Side-chain swaps in a minibinder against a PilZ domain

The target, a PilZ domain-containing protein from Alphaproteobacteria: MRPCVNFGSNLAYSEIRREGREDVYYRARAFGPDAKQLNFIIVNISPHGLMARCDDAFETGARIRVVLPHAGTVVADVRWALGGRIGCQFERAIDLASYYELISTMVKAK

The starting design, a helical minibinder of 80 residues: SPDFIDDMMDWFDLEEMIEILAEHLKKKGLNFKLTEEMKKNKGKGIKAMKKLVKKSGDKQAEQFVQAIMKMARAQGIDVQ

Co-folded model of the target and the binder:
Amino acid sequence: MRPCVNFGSNLAYSEIRREGREDVYYRARAFGPDAKQLNFIIVNISPHGLMARCDDAFETGARIRVVLPHAGTVVADVRWALGGRIGCQFERAIDLASYYELISTMVKAK
Amino acid sequence: SPDFIDDMMDWFDLEEMIEILAEHLKKKGLNFKLTEEMKKNKGKGIKAMKKLVKKSGDKQAEQFVQAIMKMARAQGIDVQ
């Protein structure tokens, strides 16, 4: 878990939003808006979103589909794509039971 | 969009954001590289990256610089 103490006035909100975040290294099957398969390596994940290494370009608001262990295929909205990384927010948070099983699978691959 | 900066602050600390932007500038052929001076004086590094990004016209890079500057100001780092 990463501390958020250096965010000033947004400290409490940042810690709430980052709750449950895990650093991972997990190659996932993912598909862009045109159903093209992406090169997609998840490096950080929470019940609400993920960051992945992905070289494809997306506009903010683009929707991608990501196949996650135990949670199935989820829809994620692209929030940003820069420097070979992509940050996404899930349309629906992953339920916690599925999330803990997902983390068990992803963390061992680190 | 109005959520972009808050989203960046949720996903990254300042050092991670600086490294991501530096990698982006390198891929664009600007030959930008983080230096020991930038580690010592992040304000100077952020100002240099802002200048390069402005010249590039890259919209997402410009938004990323704004997030970096907001986060740096929250940490008391002198940026414009």

The site centered on target strands carrying M51, W80 and L82, bordered by the arginines R17, R18, R21, R53, R79 and R85. The binder approached it with helices 1, 2 and 5. No binding was measured here; all structures and effects were predicted. Each variant was compared with the parent sequence, meaning the best design up to that point.

The first variant was D6N + E16D, in binder helices 1 and 2, where neither residue had a steady target contact. As far as binding the target went, the pair was predicted to be neutral. The replacements made no steady contact either, and the parent stayed.

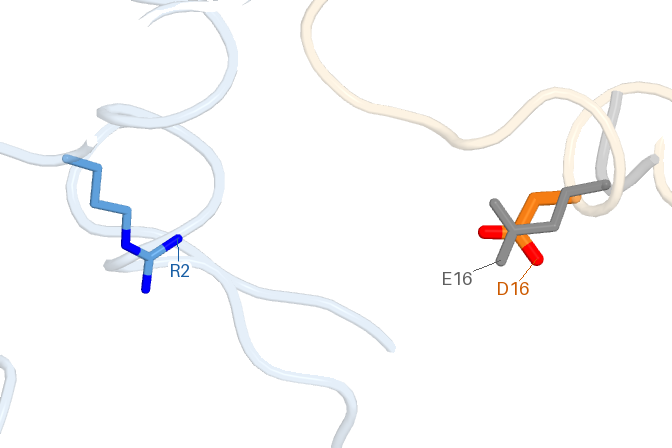
E16D near target R2, with the old side chain in gray, the new one in orange and target residues in blue. Only one of the repeated predictions is pictured each time, with dashes for its possible hydrogen bonds; the text goes by what most predictions agree on, which may be fewer bonds.

In D7E + F12M, the helix 1 aspartate had formed a salt bridge with target R79, and the loop phenylalanine had packed on target M51 and W80. Predicted binding improved, and this became the parent. E7 kept the bridge and also packed on R79, while M12 retained both hydrophobic partners. The glutamate's reach or the methionine's flexibility may have improved the fit, but their effects were not separated.

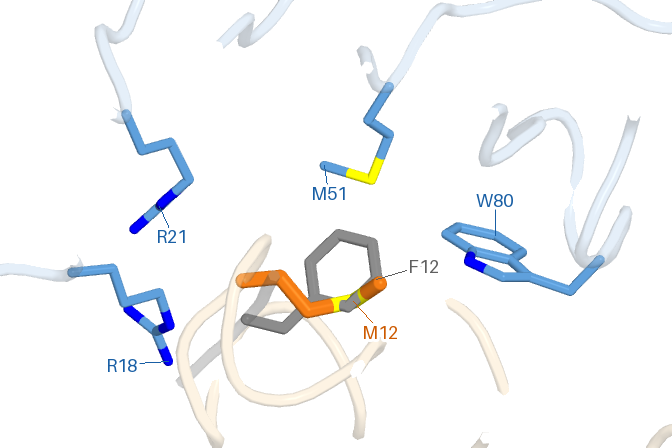
F12M with target R18, R21, M51 and W80.

Next came W11Y + E23D + Q75N. In helix 1, W11 had packed on target R21, G49 and C88, with backbone hydrogen bonds to R21 and N44. Binder E23 had touched target G83, and Q75 had no steady partner. Computed binding was about the same, so the parent stayed. Y11 packed on target L50, W80, G87 and C88, and binder D23 bridged to target R85. The loss of binder M12's contact with target M51 may have offset these gains.

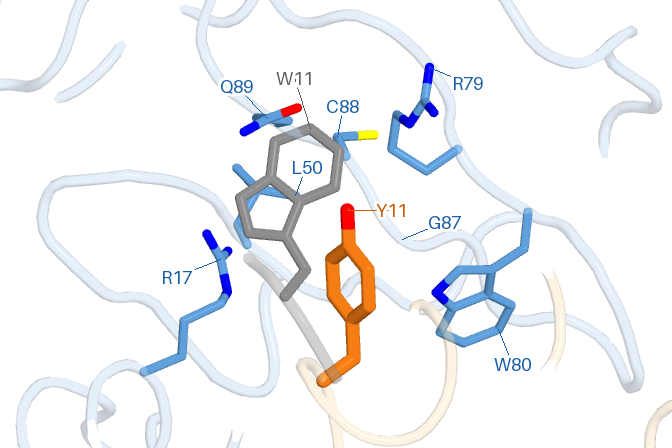
W11Y with target L50, W80, G87 and C88.

E7Q + I20V + F64W changed the partner of target R79, a helix 2 residue lying on target L82 and R85, and a helix 5 ring on target W80 and L82. Relative to the parent, the swaps left the modelled association essentially unaltered and were not kept. V20 and W64 held the same partners, whereas Q7 only grazed R79. Losing that salt bridge was either tolerable here or masked by the other swaps.

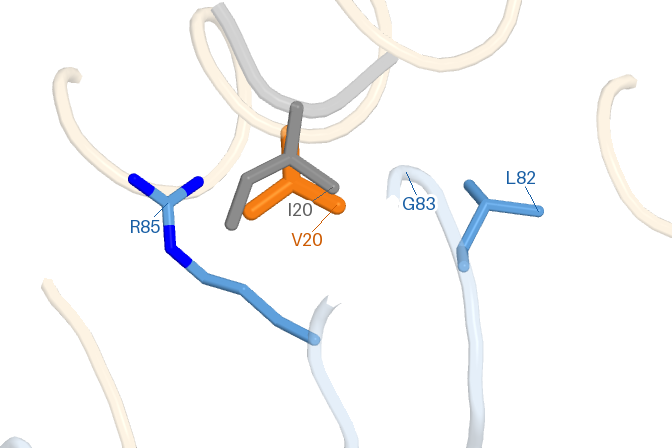
I20V with target L82, G83 and R85.

I20Y + K27H, both in helix 2, replaced the isoleucine on target L82 and R85 and a lysine bridged to target D55. The pair was predicted to be detrimental and was dropped. The complex could not be placed reliably, leaving the new contacts unknown. A bulky tyrosine might have crowded the interface, and a mostly uncharged histidine would be a poor partner for D55.

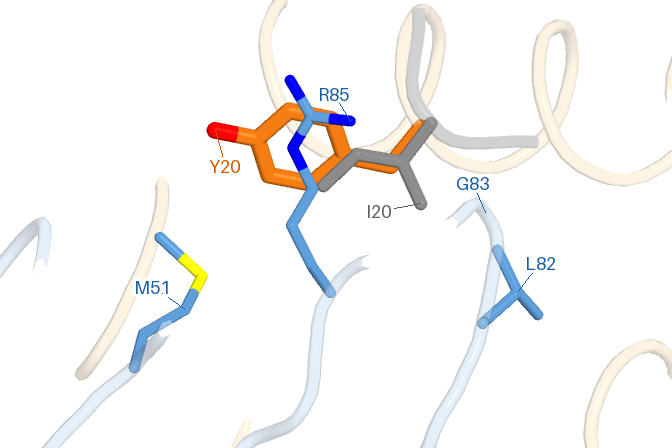
I20Y with target M51, L82, G83 and R85.

In F64V + A74G, both in helix 5, the phenylalanine had covered target W80 and L82, while the alanine had no steady contact. Modelled binding deteriorated, and the parent stayed. V64 reached only L82, and G74 found no partner. Reduced hydrophobic cover was a plausible cause, as was glycine's tendency to destabilize helices.

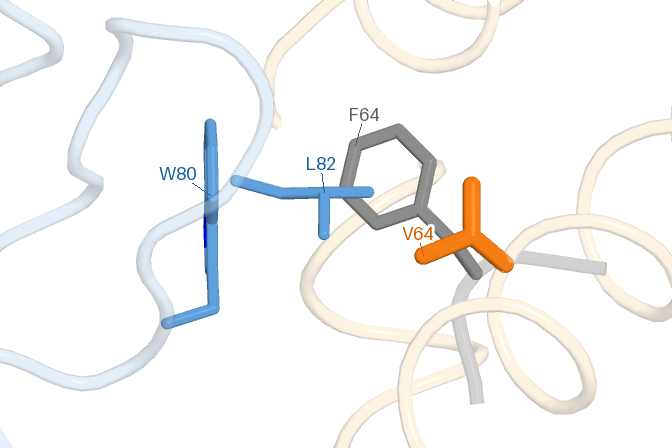
F64V with target W80 and L82.

W11Y + I20A + E23D revisited the tryptophan on target R21, G49 and C88, the isoleucine on L82 and R85, and the glutamate on G83. Binding was predicted to be stronger, and all three swaps were carried forward. Y11 packed on target R21, L50, M51, W80, G87 and C88 and hydrogen-bonded to the C88 backbone. Binder A20 rested on target R85, which binder D23 bridged. Since W11Y and E23D had brought no gain alongside Q75N, the small alanine may have let them settle more closely.

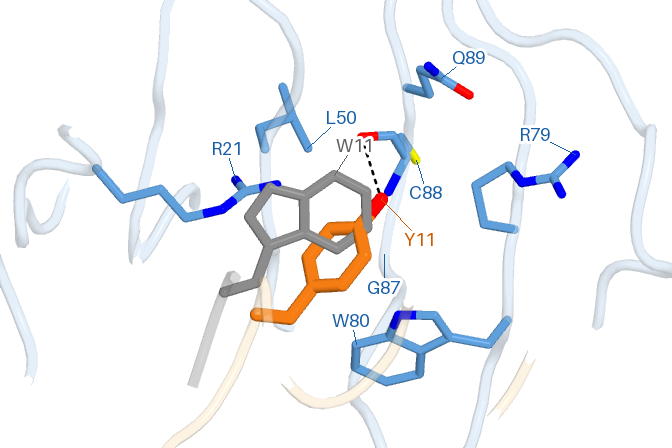
W11Y with target R21, L50, W80, G87 and C88.

F4L + E7R + A20S altered the helix 1 residues on target W80 and R79, and the alanine on target R85. These swaps greatly weakened the predicted association and were discarded. L4 moved onto R79, and S20 hydrogen-bonded to the backbone of target L82. R7 gained a hydrogen bond to target Q89 but placed a positive charge beside R79. Turning attraction into repulsion was the likeliest cause, though it was not tested alone.

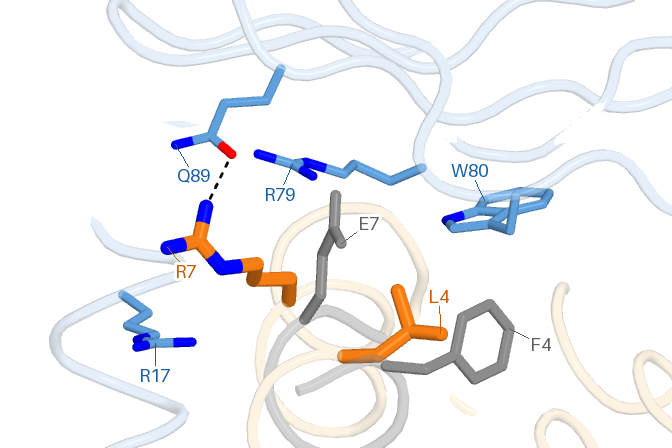
E7R and F4L with target R17, R79, W80 and Q89.

In D13S + Q60S + V79L, the loop aspartate had grazed target R18, the helix 5 glutamine had packed on target L82, and the loop valine had no steady contact. For target binding, the set was computed to be neutral, and the parent stayed. S13 still grazed R18, S60 only brushed L82, and L79 found no partner, suggesting that these positions contributed little.

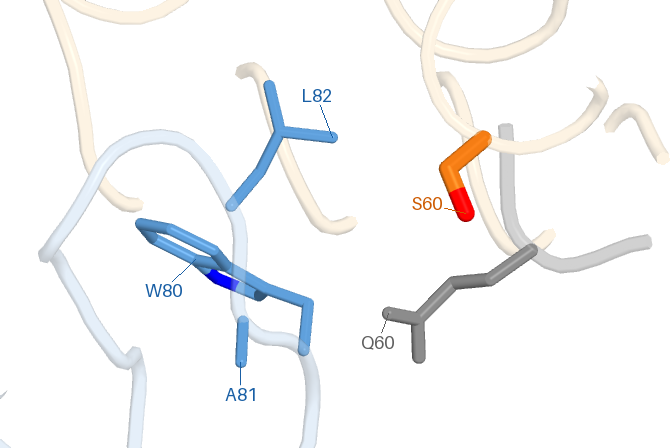
Q60S with target W80, A81 and L82.

Y11V + D23Y replaced the tyrosine nestled among target L50, M51, W80 and C88, and the aspartate bridged to target R85. Predicted binding deteriorated sharply, and the pair was dropped. The binder shifted, with V11 no longer reaching L50, G87 or C88. Y23 hydrogen-bonded to target D55 and lay on G83 and G84. Valine probably could not fill the ring's space, although the lost salt bridge may also have counted.

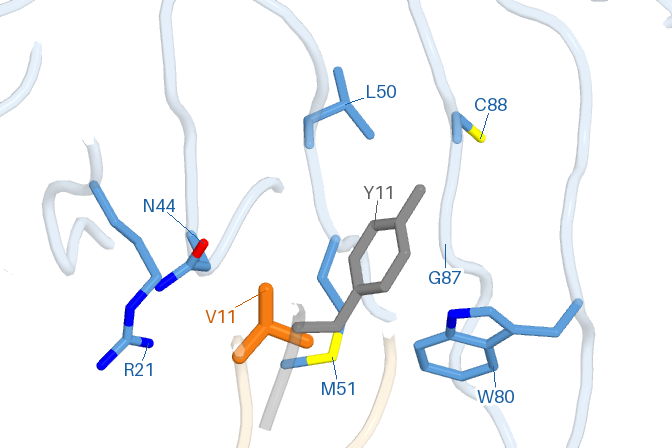
Y11V with target R21, N44, L50, M51, W80, G87 and C88.

E7Q + M12I changed the glutamate paired with target R79 and the methionine on target M51 and W80. Modelled binding was much weaker, so the parent stayed. Q7 made only glancing contacts. I12 kept its partners, but neighboring Y11 lost its hold on target R21, N44 and M51. E7Q had been tolerated in an earlier combination, so the branched isoleucine may have added to the damage by displacing the tyrosine.

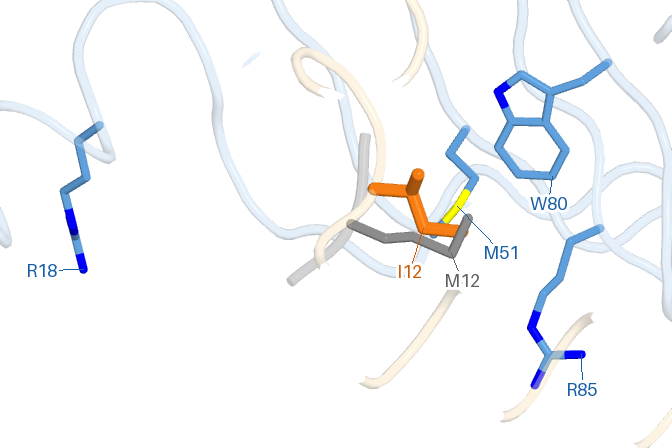
M12I with target R18, M51, W80 and R85.

In E7S + E16D, both binder glutamates had formed salt bridges, E7 with target R79 and E16, in this parent, with target R18. The pair weakened the computed association and was not kept. S7 only skimmed R79 and W80, and D16 had no steady contact. Both replacements seemed too short to engage the arginines, which may explain why E16D had appeared harmless when position 16 had no partner.

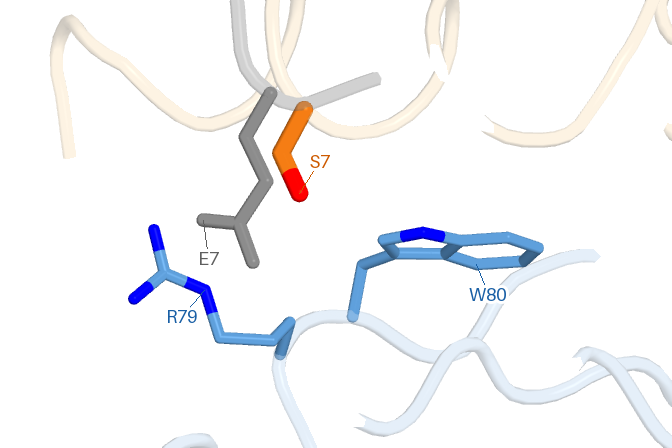
E7S with target R79 and W80.

K50R + A61K involved a helix 4 lysine with no steady contact and a helix 5 alanine that grazed target L82. As far as binding went, the pair was predicted to be beneficial, and it entered the parent. R50 remained off the interface, while K61 packed on L82, presumably through the hydrocarbon part of its side chain. Binder M8 also reached L82, and binder D6 bridged to target R17. These contacts favored A61K as the explanation without isolating it.

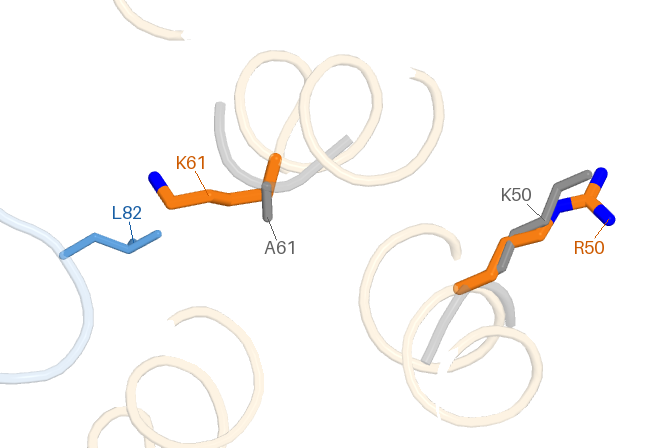
A61K and K50R with target L82, the old binder laid onto the new pose.

In F4V + D10E, both in helix 1, the phenylalanine by now had no steady contact, while the aspartate had bridged to target R17 and made a backbone hydrogen bond to R21. Computed binding improved, and both swaps were carried forward. V4 brushed target W80, and E10 preserved those polar links. Binder K70 and M71 now packed on target Y13, and the backbone of binder L14 bonded to target E15. The gain may have come from this broader interface.

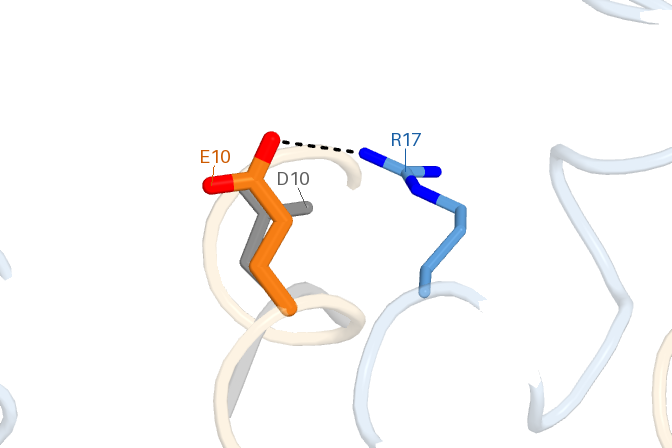
D10E with target R17.

D6E + K27R exchanged residues bridged to target R17 and D55, respectively, for others of the same charge. Predicted binding was about the same, and the parent stayed. Both bridges survived. R27 also packed on target G83 but approached the positive R53, effects that may have cancelled.

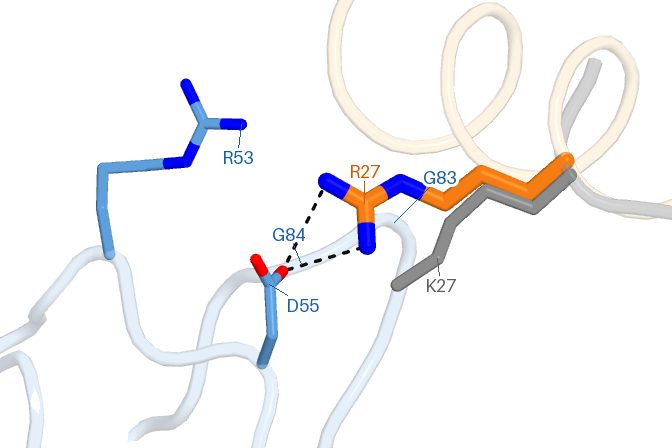
K27R with target R53, D55, G83 and G84.

D6E + F64Y changed the same partner of target R17, together with the ring on target L82. The swaps did not appreciably alter the modelled association and were not adopted. Y64 stayed on L82, but E6 left R17 and only grazed target N10 and S14. Some binder contacts with target Y13 and E15 also disappeared, so the contacts did not readily explain the tie.

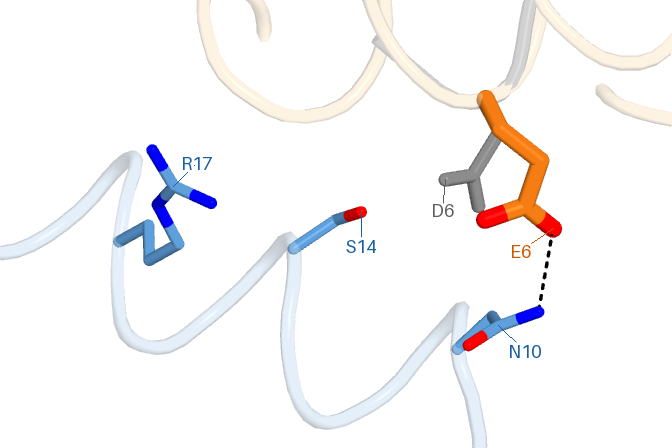
D6E with target N10, S14 and R17.

In M9A + E10N, both in helix 1, the methionine had packed on target Y13 and the glutamate had bridged to target R17. The pair was predicted to be detrimental and was dropped. A9 touched R17 instead of Y13, N10 offered R17 an uncharged hydrogen bond, and binder Y11 lost its hydrogen bond to target C88. Lost packing, lost charge or both could have been responsible.

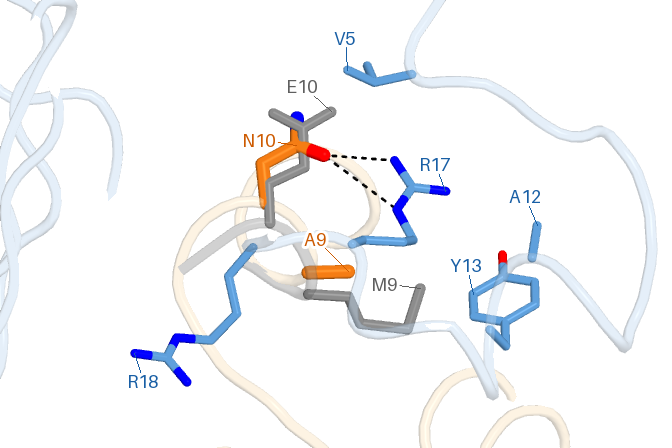
E10N and M9A with target Y13, R17 and R18.

E10N + F64Y again replaced the glutamate paired with target R17, this time with the phenylalanine on target L82. Modelled binding deteriorated, and the parent stayed. Y64 kept its contact, while N10 again exchanged the salt bridge for a hydrogen bond. Because F64Y had been tolerated alongside D6E, and both variants containing E10N fared worse, the negative charge at position 10 probably mattered.

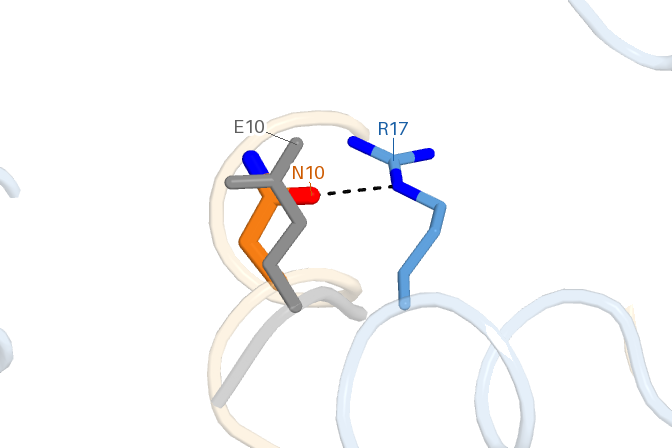
E10N with target R17.

The best design overall carried F4V + D7E + D10E + W11Y + F12M + I20A + E23D + K50R + A61K. It was predicted to bind far better than the starting design, with a confidently modelled interface.

Its sequence: SPDVIDEMMEYMDLEEMIEALADHLKKKGLNFKLTEEMKKNKGKGIKAMRKLVKKSGDKQKEQFVQAIMKMARAQGIDVQ

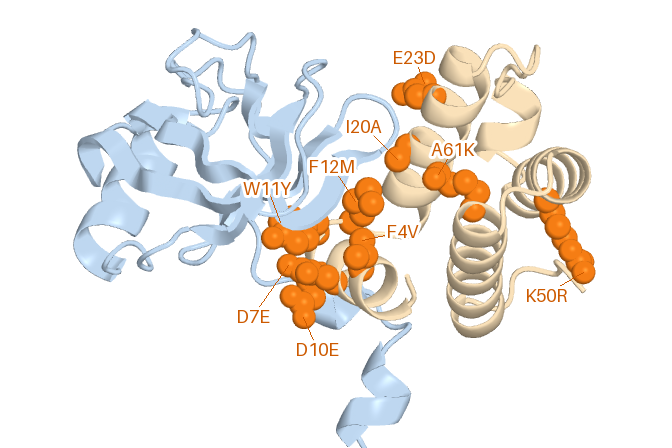
The final complex, with the target in pale blue, the binder in pale orange and side chains that differ from the start as orange spheres.

For this target, the predictions favored a hydrophobic center flanked by acidic side chains. The center was best served by tyrosine at binder position 11, against target L50, M51, W80 and C88, and flexible methionine at 12, on M51 and W80. Target L82 was well covered by a small alanine at binder position 20, a long lysine at 61 and an aromatic ring at 64. Around the edge, the favored pairings were binder E7 with target R79, E10 with R17, E16 with R18 and D23 with R85, while the positive binder K27 met target D55.

The predictions argued against a positive charge at binder position 7, asparagine at 10, valine at 11 or 64, isoleucine at 12 and a bulky ring at 20. Since every swap came in combination, these preferences remained inferences about the individual positions.